# An antibody Fv against a DUF6503 family protein

A glutamate on one strand of the target, flanked by nonpolar side chains, met a loop of the antibody's light chain through side-chain and backbone hydrogen bonds. The target was a DUF6503 family protein from Nonlabens dokdonensis, possibly a single domain of it.

Target sequence: LDGEAINLRYIAQDTIKGKTYHEIEVTFDENGGGEDHEDVFMYWINTEDFFIDYLAYSYCEEECGYRFRESENRRNLNGIIIQDYNNYKSEKSNPDLSTLDDLFEQGKLTKLSDIDLKRASFTNN

Starting Fv: VH: QVQLVQSGAEVKKPGASVKVSCKASGYTFNSFLTHWVRQAPGQRPEWMGWILLNSGLIKYSQKFQDRVNLTRDTSASTVFMELINLRFEDTAIYYCIRLDKENPWGQGTLVTVSS VL: EIVLTQSPLSLPVTLGQPASISCRSSQDVKSSNGINLLNWFQQRPGQSPRRLIYKASRRSSGVPDRFSGSGSGTDFTLRISRVEAEDIGVYYCMQSYELQFTFGQGTRLEIK

Backbone model:
């Protein structure tokens, strides 16, 4: 993995549900500069503890769309931070990624799933 | 209400240095970017850099990077901007600010460089 | 370095009337996510500047809704729908697209 392939941009400080976040945009270069670097990510990093409370990304398959994830159940397992996610999508086929935080607060995103990260349960079959 | 309170006006000679303090009040010291911006008389503002209080992470503007030093004292909820090798054109009001939702600005510190 | 050019540089207005201030960027300030990283500041006489608008169109906390921002890419506008006496001052646009944040020259708003 090449660290030169990751681009970070500081967007702004903004709020979601009364808490303040650093907004970081992440894009990826391809070696040689192709056109398959479609994924654009946004991270909302809590200004109080520096953990990621929200993230979003774009995707293009049959249609272009966005996913918005809300973290929950953050915990520390042996020095590794683990968190679960609520996974949402935009109800509009081509919303601007910059508006997803507002749409989330307005309840206008469609929840798709829960993403629960659990320890291996090989002892509890 | 968050307030940013800066140290008082300074008069300096060319070649000296100045250190301006900016103390945050009304909240727990935490992970906020504190930006420094200056404004010479009749001129547009100039961004000088930012410091992240809890970690000490810093970014400097290219114009000032060889002469500005940003530091912090977490126990006093205070950040400092030091500008060295002062010139006449460094005469300006220096502001500390946060560019968050409330956007507080310090009251400004006039630094006058004269012989 | 991204250069921001404001027009007009001086804007006399009548109280209660609208005012518009333009900012043109020497290069596109829209991020990969489509976020326009253009800000507007107000500096009242004798006071420190304050931010009115960020992300081209979002109002900062406590900013009256008579202030609005619009535009995309390289062309941006600050609009005051009904100018009040407290709006006298100098208005600056600022780009936060590049780490070297830069300001426009300013537009002085004056009451006729």
């Amino acid at each position: 993995l090449d660290g030169e392939a990751i681009n970070l941009r500081y967007i702004a400080q903004d709020t979601i549900k009364g808490k303040t976040y650093h907004e970081i945009e992440v894009t990826f270069d391809e070696n040689g500069g192709g056109e398959d670097h479609e994924d654009v990510f946004m991270y909302w990093i809590n200004t109080e503890d520096f953990f990621i409370d929200y993230l979003a990304y774009s995707y293009c398959e049959e249609e272009c769309g966005y996913r918005f994830r809300e973290s929950e159940n953050r915990r520390n397992l042996n020095g590794i931070i683990i968190q679960d996610y609520n996974n949402y999508k935009s109800e509009k086929s081509n919303p601007d990624l910059s508006t997803l935080d507002d749409l989330f607060e307005q309840g206008k995103l469609t929840k798709l799933s829960d993403i629960d990260l659990k320890r291996a349960s090989f002892t509890n079959n | 209400q968050v307030q940013l309170v800066q140290s008082g006006a300074e008069v300096k000679k060319p070649g000296a240095s100045v250190k301006v303090s900016c103390k945050a009040s009304g909240y727990t010291f935490n992970s906020f970017l504190t930006h420094w911006v200056r404004q010479a008389p009749g001129q547009r503002p100039e961004w000088m850099g930012w410091i992240l209080l809890n970690s000490g992470l810093i970014k400097y503007s290219q114009k000032f990077q060889d002469r500005v030093n940003l530091t912090r004292d977490t126990s006093a909820s205070t950040v400092f901007m030091e500008l060295i090798n002062l010139r006449f054109e460094d005469t300006a009001i220096y502001y500390c600010i946060r560019l968050d939702k409330e956007n507080p600005w310090g009251q400004g510190t006039l630094v006058t460089v004269s012989s | 370095e991204i250069v921001l050019t404001q027009s007009p540089l001086s804007l006399p207005v009548t109280l209660g009337q609208p005012a518009s201030i333009s900012c043109r960027s020497s290069q596109d300030v829209k991020s990969s996510n489509g976020i326009n990283l253009l800000n507007w500041f107000q500096q009242r006489p004798g006071q420190s500047p304050r931010r009115l608008i960020y992300k081209a169109s979002r109002r900062s906390s406590g900013v009256p809704d008579r202030f609005s921002g619009s535009g995309s890419g390289t062309d941006f506008t600050l609009r005051i729908s009904r100018v009040e006496a407290e709006d006298i001052g100098v208005y600056y646009c600022m780009q936060s697209y590049e780490l070297q944040f830069t300001f426009g020259q300013g537009t002085r708003l004056e009451i006729k």

All structures and changes in binding described here were computed, and none was checked by experiment. Numbering is sequential along each chain.

That glutamate, target Glu25, faced CDR-L1. Light Lys55 and Arg58 engaged an acidic patch around target Asp14, while the heavy chain touched target Tyr10, Gln13, Thr47 and Phe50. Each mutant was built on and compared with the working design, the best one so far.

## CDR-L1 and the Glu25 strand

The mutant with light S31N and light L37V was far less likely to bind, by the model. Light Ser31 had hydrogen-bonded to target Glu25, and light Leu37 had rested against target Ile11. No reliable pose emerged, so the cost of lengthening one side chain could not be separated from that of shortening the other.

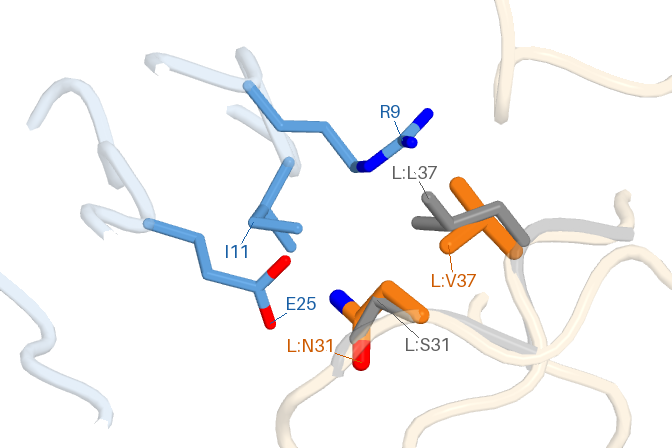
Light S31N and L37V, overlaid on the earlier pose near target Arg9, Ile11 and Glu25, with old side chains gray, new ones orange and target residues blue. These views use one predicted model apiece and draw its polar contacts as dashes; the text goes by what most predictions agree on, which may be fewer bonds.

Heavy I58T with light N33M outperformed the start in silico and became the working design. Heavy position 58 had no stable target contact in either form. Light Met33 gave up asparagine's side-chain hydrogen bond to target Glu25 but kept the backbone bond and the packing with Glu25, Val40 and Leu97. It also reached target Met42 and formed a backbone-to-backbone bond with Ser98. A flexible nonpolar chain probably suited these greasy neighbors, although it was not tested alone.

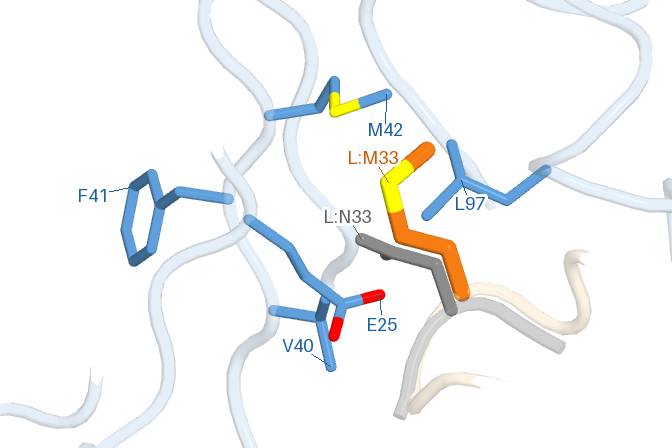
Light N33M beside target Glu25, Val40, Met42 and Leu97.

## The Tyr10–Ile11 strand and the acidic patch

Combining heavy L33Y and light L37K made binding much less likely, by the model. The two leucines had covered target Tyr10 and Ile11, respectively, and the mutant could not be placed with confidence. A bulky ring at the first site or a charge at the second may have spoiled the packing.

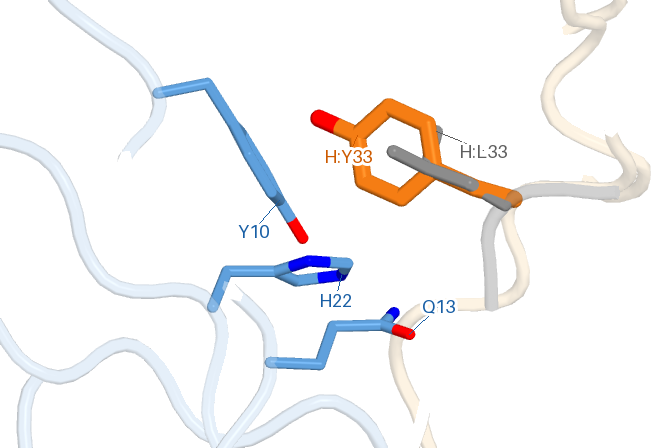
Heavy L33Y, overlaid on the earlier pose near target Tyr10, Gln13 and His22.

With heavy N30R and light R58N, the mutant underperformed badly in silico. Heavy Asn30 had only grazed target Thr47 and Glu48. Light Arg58 had formed salt bridges with target Asp14, Asp101 and Asp102 and a hydrogen bond to the Ser98 backbone. The new pose was uncertain, but losing a long cation among those carboxylates seemed the likelier cause.

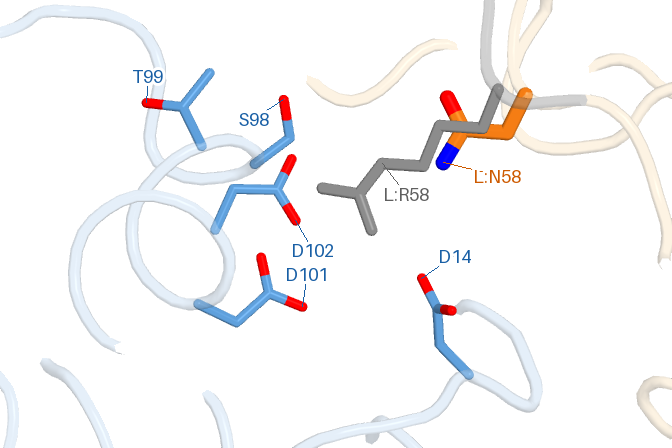
Light R58N near target Asp14, Ser98, Asp101 and Asp102.

Light L37D plus light Y97D also underperformed by a wide margin in silico, with no dependable pose. Light Leu37 had contacted target Ile11, while light Tyr97 had lain against target Arg9 and bonded to it through the backbone. Aspartates offered little nonpolar surface to replace either side chain.

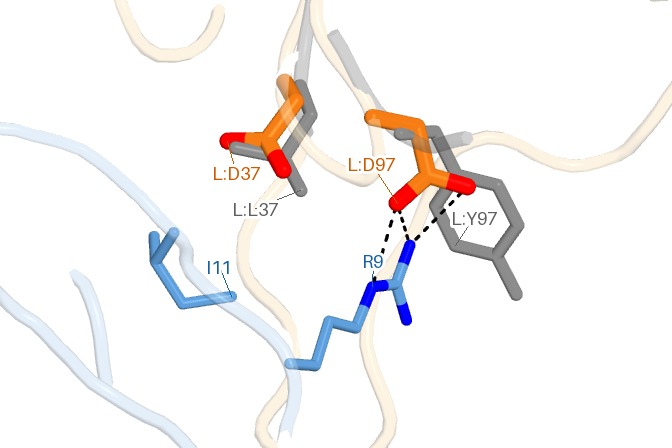
Light L37D and Y97D near target Arg9 and Ile11.

## CDR-H1 and CDR-L1

The mutant carrying heavy S31G and light S31T was more likely to bind, by the model, and became the working design. Heavy Gly31 kept a backbone bond to target His22 but shed serine's bonds to Thr47 and its contact with Phe50. Nearby, heavy Leu33 gained a backbone bond to target Gln13. Light Thr31 preserved the bond to target Glu25 and added packing with Arg9 and Ile11, plausibly through its extra methyl group. Either replacement could have supplied the gain.

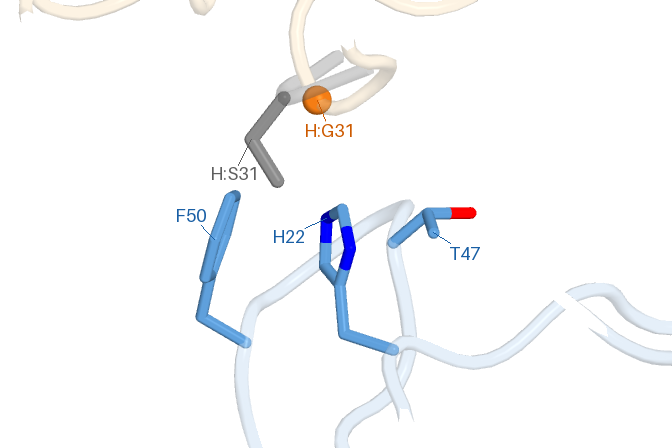
Heavy S31G near target His22, Thr47 and Phe50.

Heavy G31N with light S32G performed about equally in silico and was not kept. Heavy Asn31 added bonds to the backbone of target Thr47 and Glu48 and touched Thr47 and Phe50. However, heavy Leu33 lost its Gln13 bond and heavy Asn54 its Phe50 contact. Light Gly32 kept the backbone bond to target Glu25 but left Val40, while light Ile35 reached target Met42. These gains and losses may have canceled.

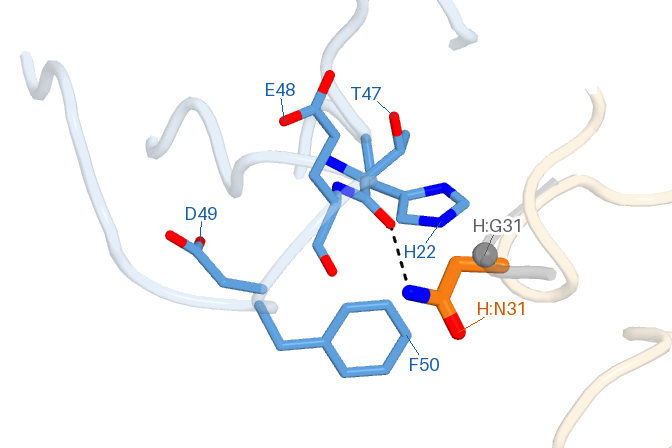
Heavy G31N near target His22, Thr47, Glu48 and Phe50.

Pairing heavy N30K with heavy G31N left the Fv less likely to bind, by the model. Position 30, previously without a lasting contact, now just brushed target Glu48, with no salt bridge. Heavy Asn31 retained the His22 bond and touched target Phe50. These contacts did not explain the decline.

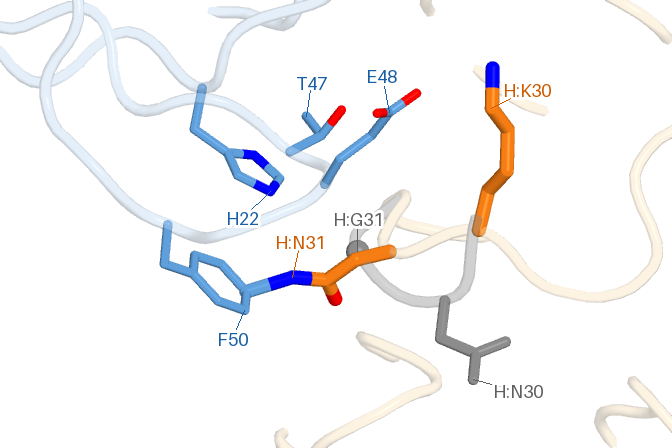
Heavy N30K and G31N near target His22, Thr47, Glu48 and Phe50.

Heavy T28N together with light S32G outperformed the working design in silico and replaced it. Heavy Asn28 made only a glancing contact with target Glu48, where threonine had made no stable one. Light Gly32 again kept its Glu25 bond and gave up Val40, and light Ile35 again met target Met42. Glycine may have let the loop settle differently, but its earlier pairing had been neutral, so the credit remained shared.

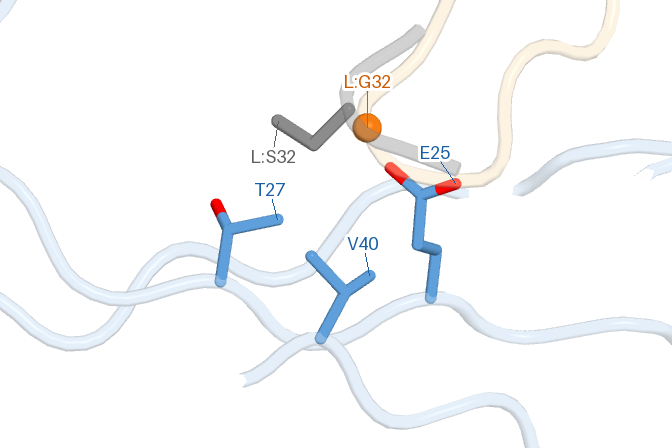
Light S32G near target Glu25, Thr27 and Val40.

Introducing heavy G31Y and light T31H made the mutant far less likely to bind, by the model. Heavy Gly31 had bonded to target His22, and light Thr31 had sat among target Arg9, Ile11 and Glu25. Rings may have crowded either site, though no trustworthy pose was available to show it.

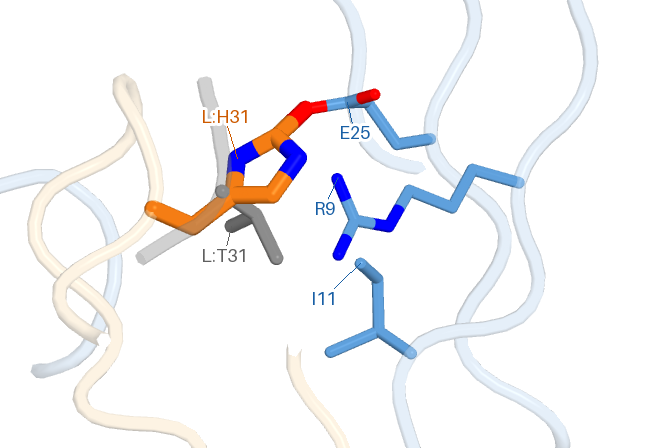
Light T31H near target Arg9, Ile11 and Glu25.

The heavy L52I and light T31A mutant underperformed sharply in silico. Heavy Ile52, which branches closer to the backbone than leucine, lost the contact with target Phe50. Light Ala31 had no hydroxyl for target Glu25 and scarcely reached Arg9 or Ile11. The backbone bonds from heavy Leu33 to Gln13 and from light Met33 to Ser98 also disappeared, suggesting a looser fit across both chains.

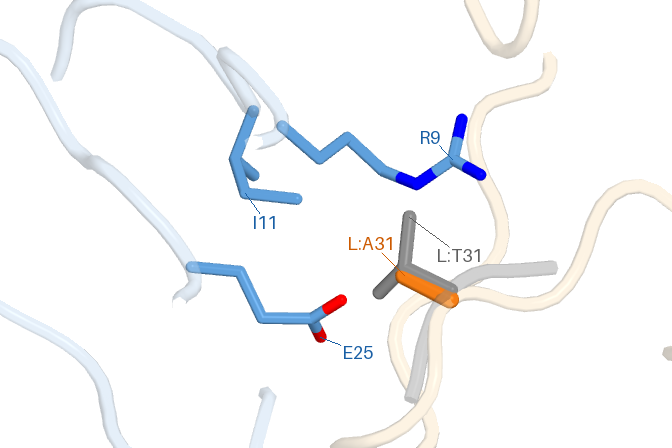
Light T31A near target Arg9, Ile11 and Glu25.

By the model, heavy G31E with heavy L99M was much less likely to bind. Heavy position 99 only skimmed target Gln13 before and after. Heavy Glu31 exchanged the His22 bond for bonds to target Gln13 and Thr47, but lay against Glu48, where like charges probably repelled. Heavy Phe32 shifted from Thr47 to Gln13, light Thr31 lost Ile11, and light Met33 lost its Ser98 bond.

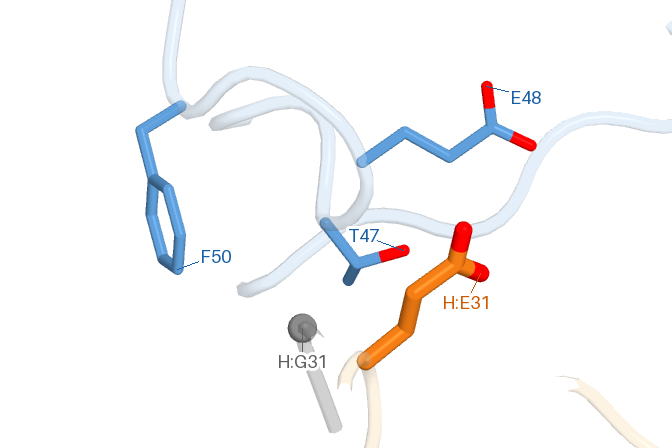
Heavy G31E near target Thr47, Glu48 and Phe50.

## Around Asp14, Arg9 and Tyr10

Heavy G31F and light R58Y together underperformed severely in silico, and the pose was unresolved. Phenylalanine added bulk where glycine had approached target His22. Tyrosine could not reproduce arginine's salt bridges with target Asp14, Asp101 and Asp102. Either could account for the loss.

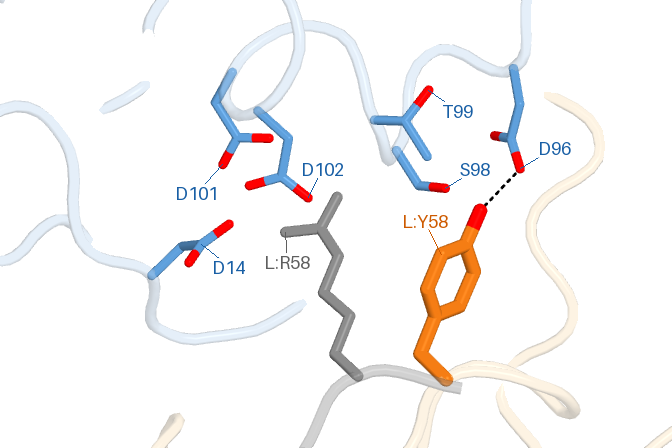
Light R58Y near target Asp14, Ser98, Asp101 and Asp102.

Light G32Y combined with light Y97D was far less likely to bind, by the model. Light Tyr32 kept the Glu25 backbone bond and touched target Thr27 and Val40, but light Ile35 lost Met42. Light Asp97 traded tyrosine's packing and hydrogen bonds with target Arg9 for a salt bridge, and light Leu99 reached target Tyr10. The new contacts apparently failed to repay those lost, perhaps because an exposed charge pair competes with water.

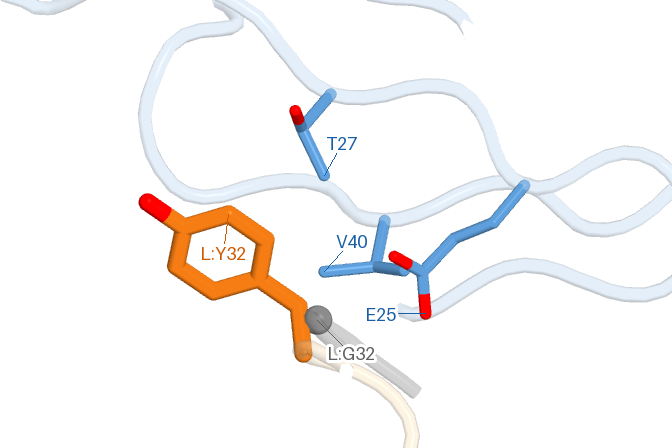
Light G32Y near target Glu25, Thr27 and Val40.

The mutant with heavy L33A and light L37A underperformed greatly in silico. Heavy Leu33 had contacted target Tyr10 and Gln13, and light Leu37 had covered target Ile11. No convincing pose remained, and the alanines were probably too short to fill those spaces.

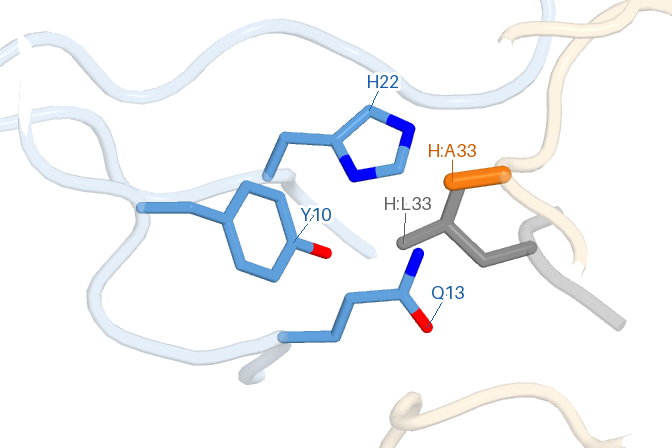
Heavy L33A near target Tyr10, Gln13 and His22.

## The whole interface

The best design carried heavy T28N, S31G and I58T with light S31T, S32G and N33M. It was far more likely to bind than the start, by the model, although its predicted interface was only moderately confident.

Final Fv: VH: QVQLVQSGAEVKKPGASVKVSCKASGYNFNGFLTHWVRQAPGQRPEWMGWILLNSGLTKYSQKFQDRVNLTRDTSASTVFMELINLRFEDTAIYYCIRLDKENPWGQGTLVTVSS VL: EIVLTQSPLSLPVTLGQPASISCRSSQDVKTGMGINLLNWFQQRPGQSPRRLIYKASRRSSGVPDRFSGSGSGTDFTLRISRVEAEDIGVYYCMQSYELQFTFGQGTRLEIK

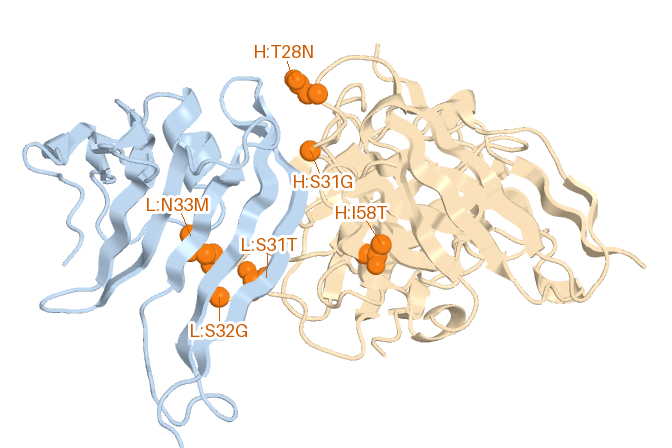
The final complex, with the target pale blue, the binder pale orange and side chains that differ from the start as orange spheres.

## What the predictions favored

Because replacements came in pairs, preferences at single positions remain inferences. Around target Glu25, the predictions favored a small hydroxyl side chain at light 31, preferably threonine, with glycine at light 32 and methionine at light 33 reaching Val40, Met42 and Leu97. The acidic patch suited cations, with light Arg58 spanning Asp14, Asp101 and Asp102 and the unvaried light Lys55 pairing with Asp14 and Glu23.

Leucines at heavy 33, heavy 52 and light 37 covered target Tyr10, Phe50 and Ile11, and tyrosine was preferred at light 97 beside Arg9. Heavy 31 did best as glycine, though serine and asparagine could be accommodated.

The predictions argued against rings at either position 31, a negative charge beside target Glu48, the loss of light Arg58, and shortening, enlarging or charging the leucines over Tyr10 and Ile11.